Student: The target is a PilZ domain-containing protein from Pseudoalteromonas: MIHEDKRRFMRMMVNAQAELTVSQSGEKIVGVCQDLSATGLSVEIDSPLEVGELTTVFINSKSATIPPFNANAKVVRCTSTEDSSDAYIIGLEIVQIN

The starting binder is: DDEQEQEEEEIIEEIIREALRLYRENNLDENELFFLILILVFRRAARRAREEGGDDERRRRRFLRFAARLLERAFERVMEIINNQ

Computed backbone of the complex, before any changes:
């Protein structure tokens, strides 16, 4: 087992719908959360966000048994995908769990 | 240190017990089980970080440390349990 590499990649593959609300504008953006860890998450959306933007992230499971993930997060990375110029991977740093 | 680690182990055991109960009772799949564990860990780590006080930045750093460590330990423990069945 590769200790440090696995610890850095202790990210859960989520592949679930996520709703971002940009705090400053109130804009709501629906995308797909790709992975989630204690430090942050990545979400694919169809528009870019500025690094430093504050957001609220909501991820609900299809199962009613599982409570939603709800957090305040800051955009720390925004990159376009290789497959499409209309898709962006947003890196988010968790600021606070709600 | 040893007291901190013991307390974390008790938290992990509580989380795993609850997650496995819900997993079995509601026929969750493994992805749902791990997402449930992640949510339970985050909620407990956030509560613990708030209870210890301090300014917002110090609380956030404690949350990140607690959550990352608890997740690592909880996922390792659950993988062990599942693989032994």
């Amino acid at each position: 087992m590769i200790h440090e590499d696995k610890r850095r990649f202790m990210r859960m593959m989520v592949n679930a719908q996520a709703e971002l609300t940009v705090s400053q504008s109130g804009e709501k953006i629906v995308g797909v959360c790709q992975d989630l860890s204690a430090t942050g998450l990545s979400v694919e959306i169809d528009s870019p966000l500025e690094v430093g933007e504050l957001t609220t992230v909501f991820i609900n499971s299809k199962s009613a048994t599982i409570p939603p993930f709800n957090a305040n997060a800051k955009v720390v990375r925004c990159t376009s995908t290789e497959d499409s110029s209309d898709a962006y991977i947003i890196g988010l740093e968790i600021v606070q769990i709600n | 240190d040893d007291e901190q680690e013991q307390e974390e182990e008790e938290i992990i055991e509580e989380i795993i017990r609850e997650a496995l109960r819900l997993y079995r009772e509601n026929n969750l799949d493994e992805n749902e089980l791990f997402f449930l564990i992640l949510i339970l860990v985050f909620r407990r780590a956030a509560r613990r970080a708030r209870e210890e006080g301090g300014d917002d930045e110090r609380r956030r750093r404690r949350f990140l440390r607690f959550a990352a460590r608890l997740l690592e330990r909880a996922f390792e423990r659950v993988m062990e349990i599942i693989n032994n069945q």

Tutor: All the structures and binding outcomes here are computer predictions, not measurements.

Student: What happens with N31L/E72D in the binder?

Tutor: The pair is computed to be strongly unfavorable. Originally, N31 on helix 2 grazes the target's M12, and E72 on helix 3 rests against its M10. The variant has no reliable bound arrangement, so I can't describe new contacts or blame either substitution. The starting sequence remains the working design.

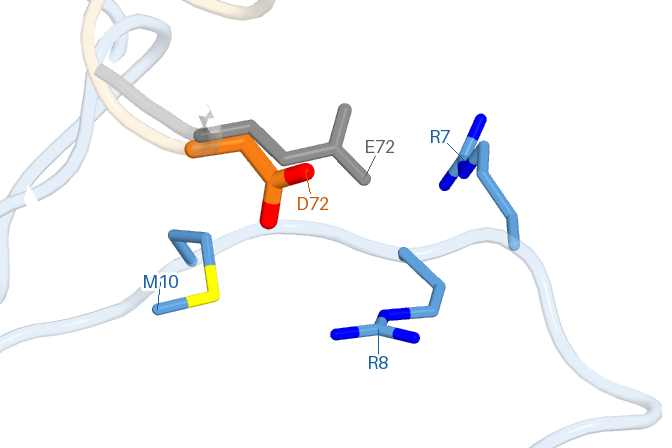
E72D near target R7, R8 and M10, with the old side chain gray, the new one orange and target residues blue. In every panel, a dashed line is a polar contact in that particular model; the text counts only contacts that most of the models share.

Student: What about I39V, on helix 2?

Tutor: That is computed to be unfavorable. Valine, one carbon smaller, still meets the target's P67 and F69, but binder L22, N26 and F35 lose contacts with target T65 and M12. A small shift in seating may be responsible. I39 stays.

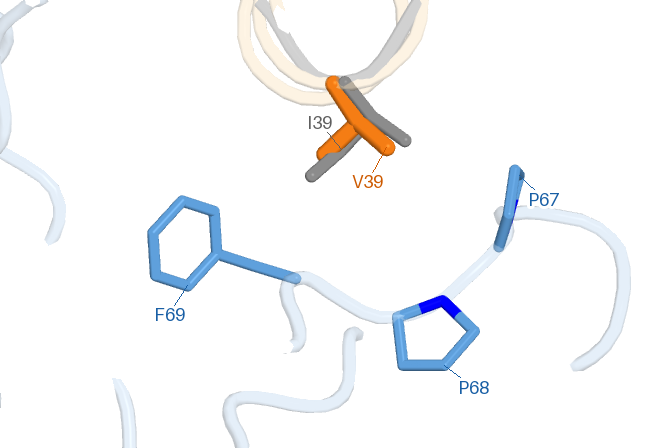
I39V beside target P67, P68 and F69.

Student: And F63Y, on helix 3?

Tutor: It also comes out unfavorable in the computation, so we keep F63. Both rings lie against the target's I97. The contacts don't explain the difference, though a polar hydroxyl may suit this greasy spot poorly.

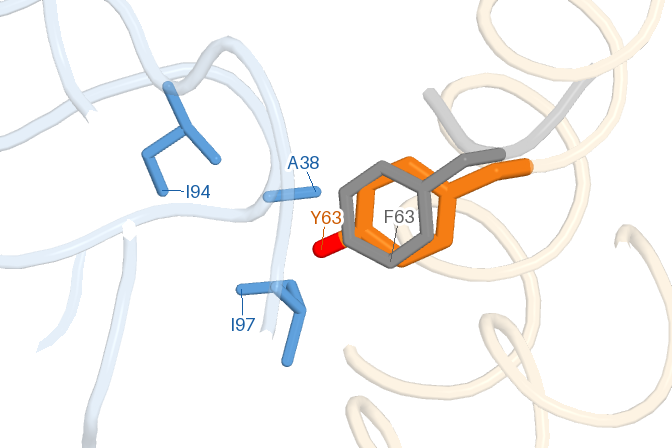
F63Y with target A38, I94 and I97.

Student: How does L28Y fare, in the binder's loop?

Tutor: The computed effect is unfavorable, and L28 stays. Tyrosine retains leucine's contact with target I66 and adds a hydrogen bond to target T65. However, binder L22 loses its contact with T65 and N26 its hydrogen bond there, so the new bond seems to displace existing interactions.

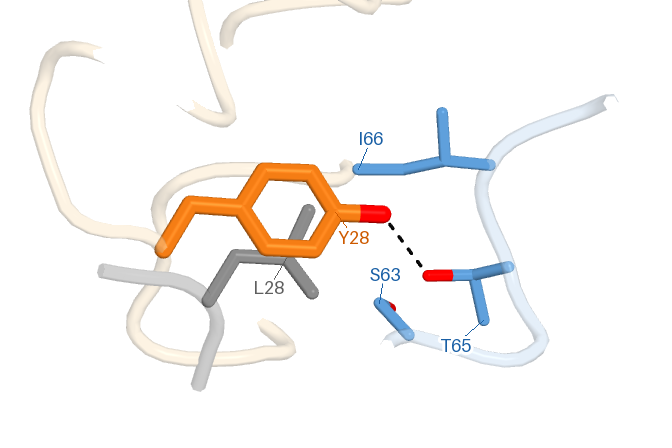
L28Y near target S63, T65 and I66.

Student: What does A68G/F75Q do to helix 3?

Tutor: It is computed to be very unfavorable and is dropped. Glycine skims the target's A38 as alanine did, while glutamine only brushes target M10, which F75 pressed against. Binder F34 and F35 also leave target M12, with F34 moving to M13. Both lost hydrophobic cover and glycine's tendency to loosen helices could contribute.

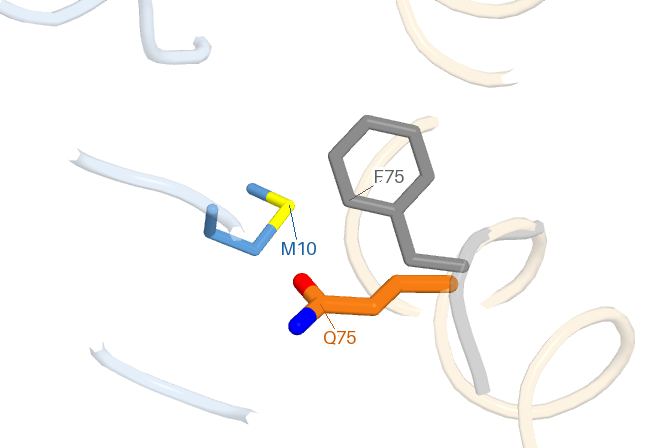
F75Q near target M10, with the old binder laid onto the new pose.

Student: And I39V/A68F?

Tutor: Together they are computed to be strongly unfavorable, so neither is kept. Phenylalanine reaches the target's M10, S37 and A38, where alanine hardly touched A38, but V39 holds only target P67 and loses F69. Since I39V alone costs less, the ring probably adds to the damage, perhaps by wedging the helices away from the target.

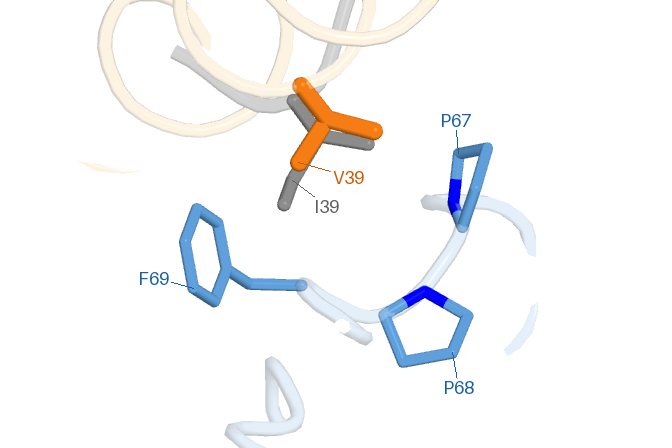
I39V, made alongside A68F, with target P67, P68 and F69.

Student: What about E32Y, on helix 2?

Tutor: The computed result is heavily unfavorable, and E32 stays. Tyrosine keeps glutamate's contact with target I66, leans on target K62 and hydrogen-bonds to its backbone. Binder D29 even gains a salt bridge to K62. But binder F35 loses the target's S61 and I66, suggesting that these peripheral gains come at the expense of central packing.

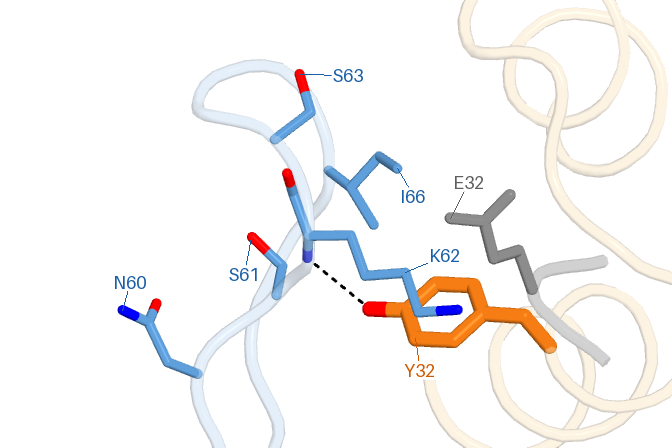
E32Y beside target N60, S61, K62, S63 and I66.

Student: What happens with A68D?

Tutor: This one is computed to be favorable and joins the working design. Alanine had only a glancing contact with target A38, whereas aspartate settles against target F9. The target's nearby R7 and R8 might welcome a negative charge, although no salt bridge appears.

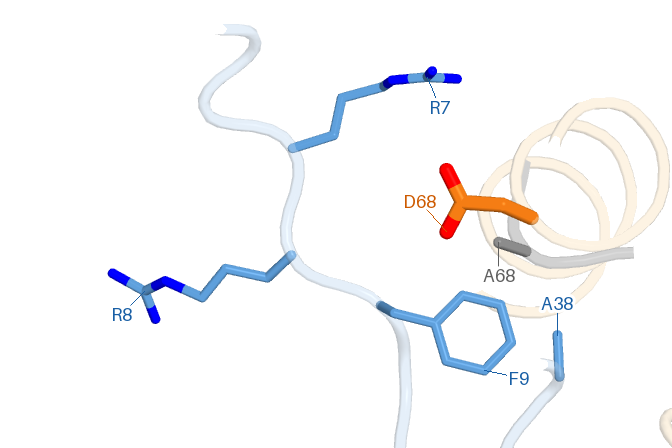
A68D with target R7, R8, F9 and A38.

Student: And R43Q, on helix 2?

Tutor: It is computed to be unfavorable, so R43 remains. Arginine lies along the target's P67 and hydrogen-bonds to the backbone of P68. Glutamine loses that bond and scarcely reaches P67, so length probably matters here.

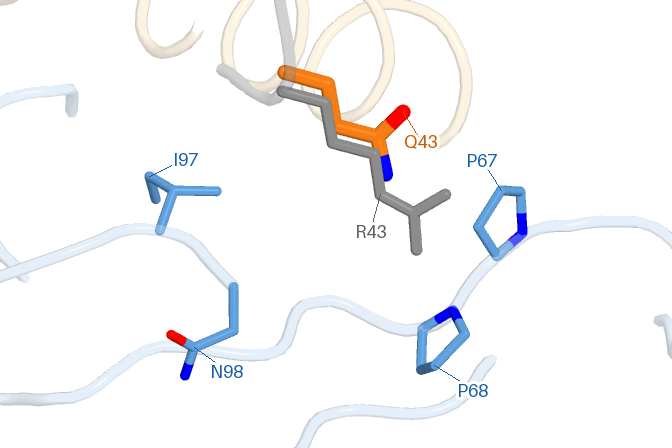
R43Q near target P67, P68, I97 and N98.

Student: How about I16V, on helix 1?

Tutor: The computation makes it strongly unfavorable, and I16 is retained. Neither residue has a lasting contact with the target, so the interface offers no explanation. Isoleucine may help support the binder's own fold.

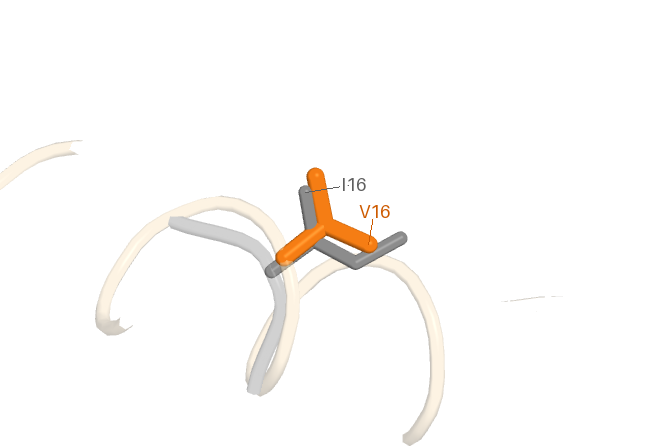
I16V, with no target residue close enough to be drawn.

Student: What comes of N31Q/L64A?

Tutor: The pair is computed to be favorable, and both enter the working design. Where N31 only grazed target M12, the longer glutamine hydrogen-bonds to the backbone of target M13. On helix 3, L64 touched the target's A38 and T39, while alanine meets F9 and A38, perhaps letting the helix sit closer. No variant separates the two effects.

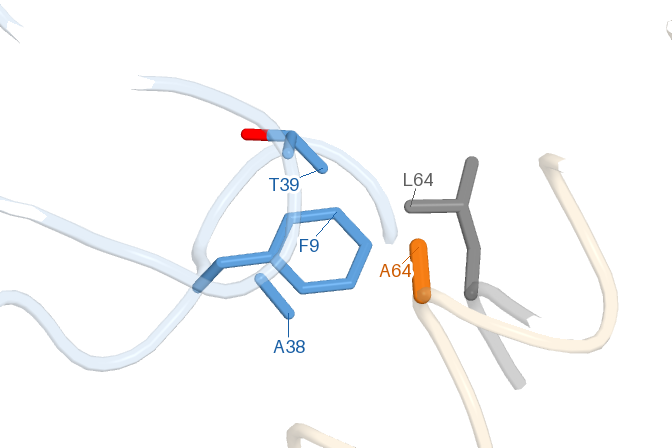
L64A with target F9, A38 and T39.

Student: And F35L, on helix 2?

Tutor: That is computed to be sharply unfavorable. Phenylalanine spans the target's M12, I59, S61, I66 and F69, and leucine keeps only I66. Binder Q31 also loses its backbone hydrogen bond, and binder F42 leaves target I97. The broad ring appears to anchor the interface, and it stays.

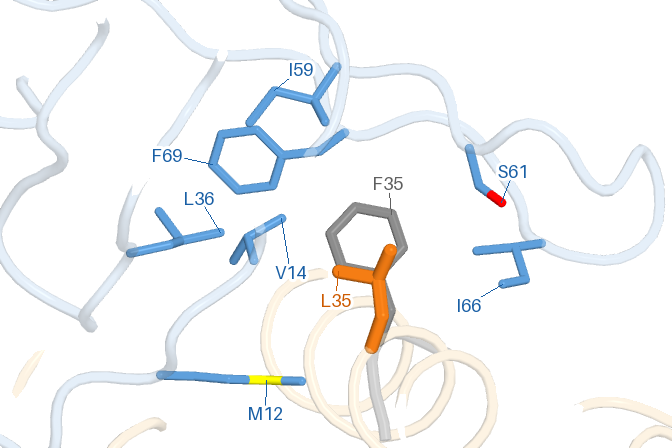
F35L among target M12, V14, L36, I59, S61, I66 and F69.

Student: What about E32L?

Tutor: It is computed to be about neutral, so we stay with E32. Leucine touches target I66 as glutamate does, though binder F35 loses target I59. The charge seems dispensable, and the earlier trouble with tyrosine may reflect its bulk.

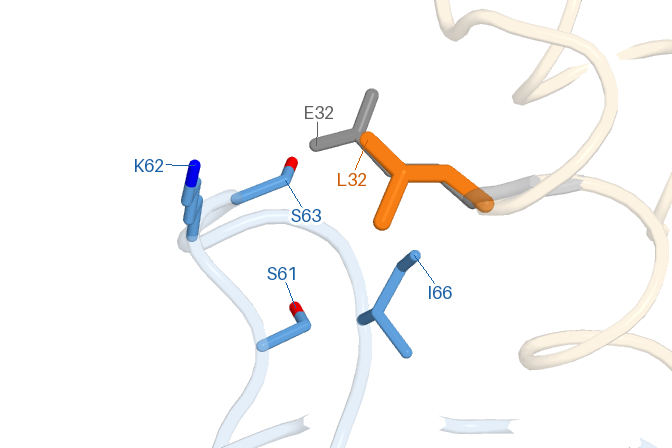
E32L beside target S61, K62, S63 and I66.

Student: How does I39V do in the current working design?

Tutor: Here it makes little computed difference and isn't adopted. Valine keeps the target's P67 and F69 and adds P68, while binder L36 gains P67. The same substitution was unfavorable in the starting sequence, so its cost evidently depends on the rest of the binder.

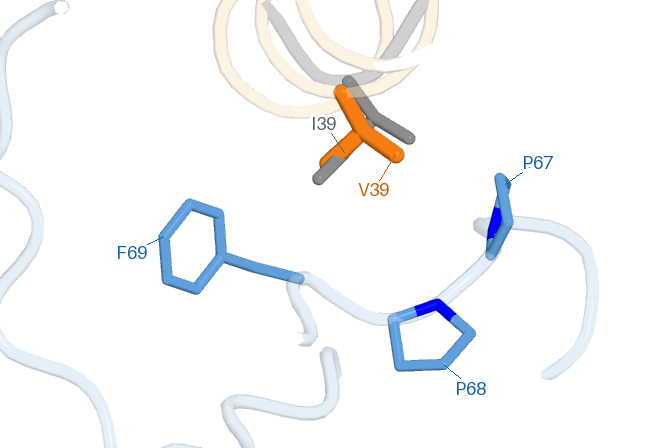
I39V in the later working design, with target P67, P68 and F69.

Student: And F63I?

Tutor: The outcome is computed to be unfavorable, and F63 stays. Isoleucine fails to hold the ring's contact with target I97. Binder Q31 and F35 gain contacts with target V14, but binder F42 loses target S37 and binder R60 its salt bridge to target E93. Taken with the tyrosine result, this suggests the site prefers a ring that is entirely nonpolar.

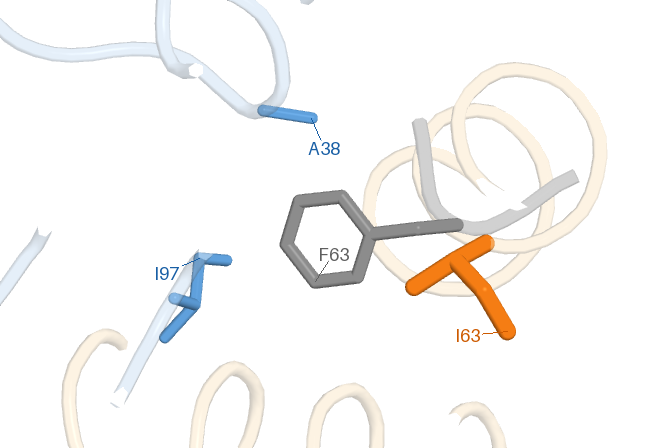
F63I near target A38 and I97.

Student: What does E72R do?

Tutor: It is computed to be favorable and is carried into the working design. Arginine lies against target M10 as glutamate did, and binder F75 now also reaches target M12. The longer side chain may cover the methionine better, but the contacts show no role for the reversed charge.

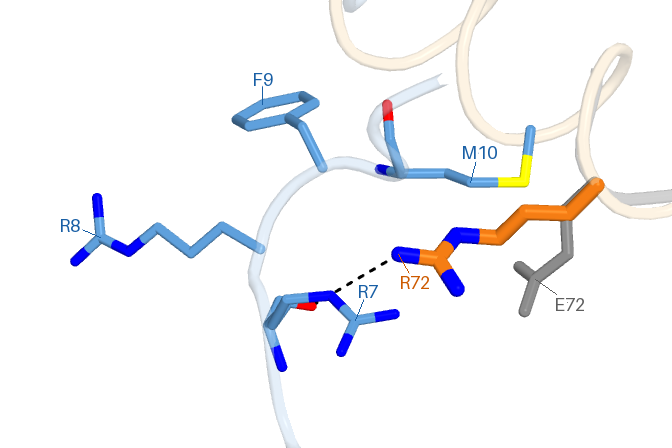
E72R with target R7, R8, F9 and M10.

Student: What about L22R, on helix 1?

Tutor: The computed outcome is essentially unchanged, so L22 remains. Leucine by now only skims target T65, whereas arginine rests on it and hydrogen-bonds to its backbone, and binder L28 gains contact with it too. An exposed bond like this may gain little over bonding to water.

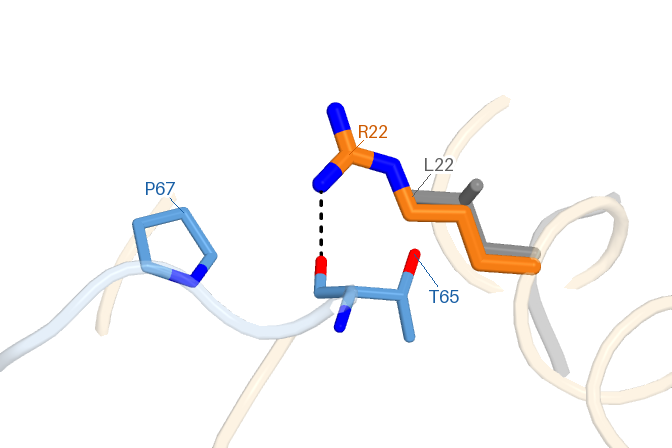
L22R beside target T65 and P67.

Student: And F34I/R60Y?

Tutor: That combination is computed to be strongly unfavorable and is set aside. On helix 2, isoleucine gives up the contact F34 made with target M12. On helix 3, tyrosine trades the salt bridge to target E93 for contacts with target T39 and I94 and hydrogen bonds to the backbone of A38 and I94. Binder A46, A64 and L71 lose their respective contacts with target I97, A38 and M10. Either substitution could be responsible.

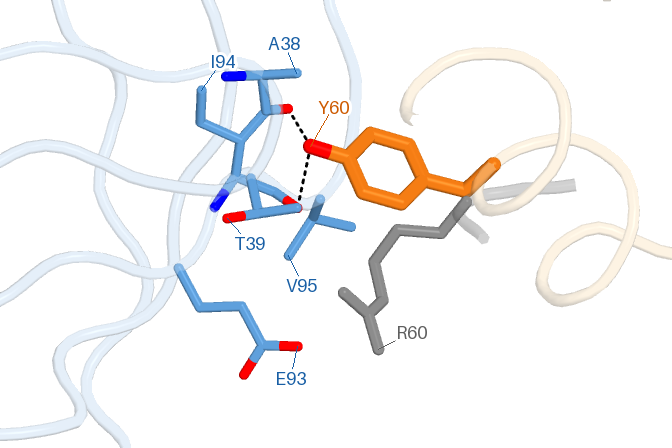
R60Y with target A38, T39, E93, I94 and V95.

Student: What happens with I39L?

Tutor: It is computed to be roughly neutral, and I39 is kept. Leucine covers the same target residues, P67 and F69. Binder E32 gains a hydrogen bond to the backbone of target S63, while binder F42 and R43 lose target I97 and P67 respectively, so the changes may offset one another.

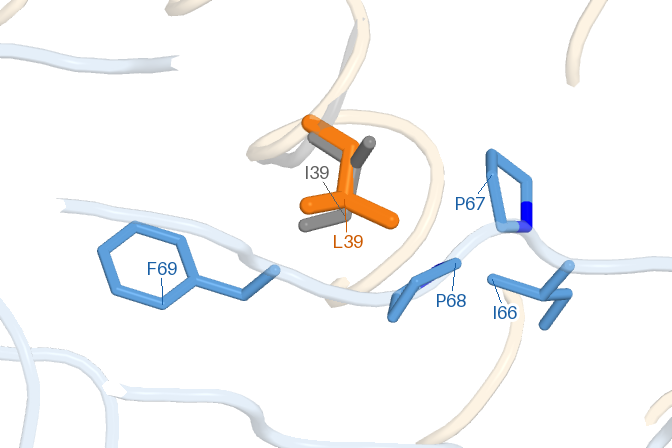
I39L with target I66, P67, P68 and F69.

Student: Which design is best overall?

Tutor: The one carrying N31Q/L64A/A68D/E72R. Its predicted binding is far better than that of the start, and its interface is modelled with confidence: DDEQEQEEEEIIEEIIREALRLYRENNLDEQELFFLILILVFRRAARRAREEGGDDERRRRRFARFADRLLRRAFERVMEIINNQ

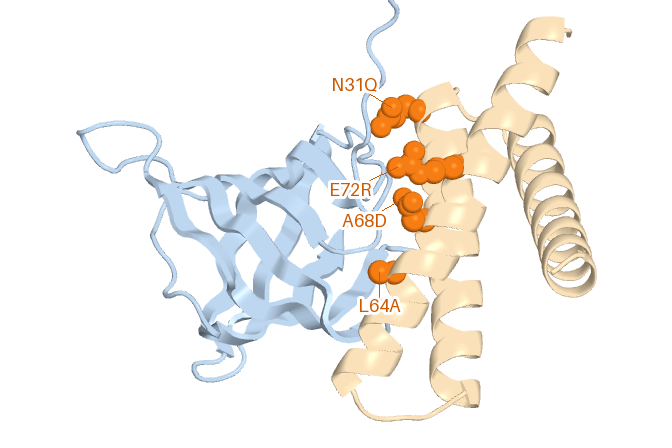
The final complex, with the target pale blue, the binder pale orange and side chains that differ from the start as orange spheres.

Student: So what does this target want from a binder?

Tutor: The predictions favor a hydrophobic center on helix 2. Binder F35 needs its broad ring against target M12, I59, S61 and I66. Binder I39 covers target P67 and F69, with valine or leucine tolerated in the later designs. Binder F34, L38 and F42 extend that surface over the target's M12, L36, S37, A38, F69 and I97, though none was changed alone.

On helix 3, they favor phenylalanine at 63 against target I97, aspartate at 68, which in the final design touches target F9 and hydrogen-bonds to the backbone of M10, and arginine at 72, which joins binder L71 and F75 around M10. Glutamine at 31, bonding to the target's M13 backbone, and a small alanine at 64 are favored as a pair. Long arginines suit 43, beside target P67, and apparently 60, opposite target E93.

They argue against tyrosine at binder positions 28, 32 and 63, probably against a large ring at 68, and against shortening F35, R43 or even I16, which lies away from the target. New hydrogen bonds at the rim bring no predicted benefit when they come with the loss of packing the binder already has.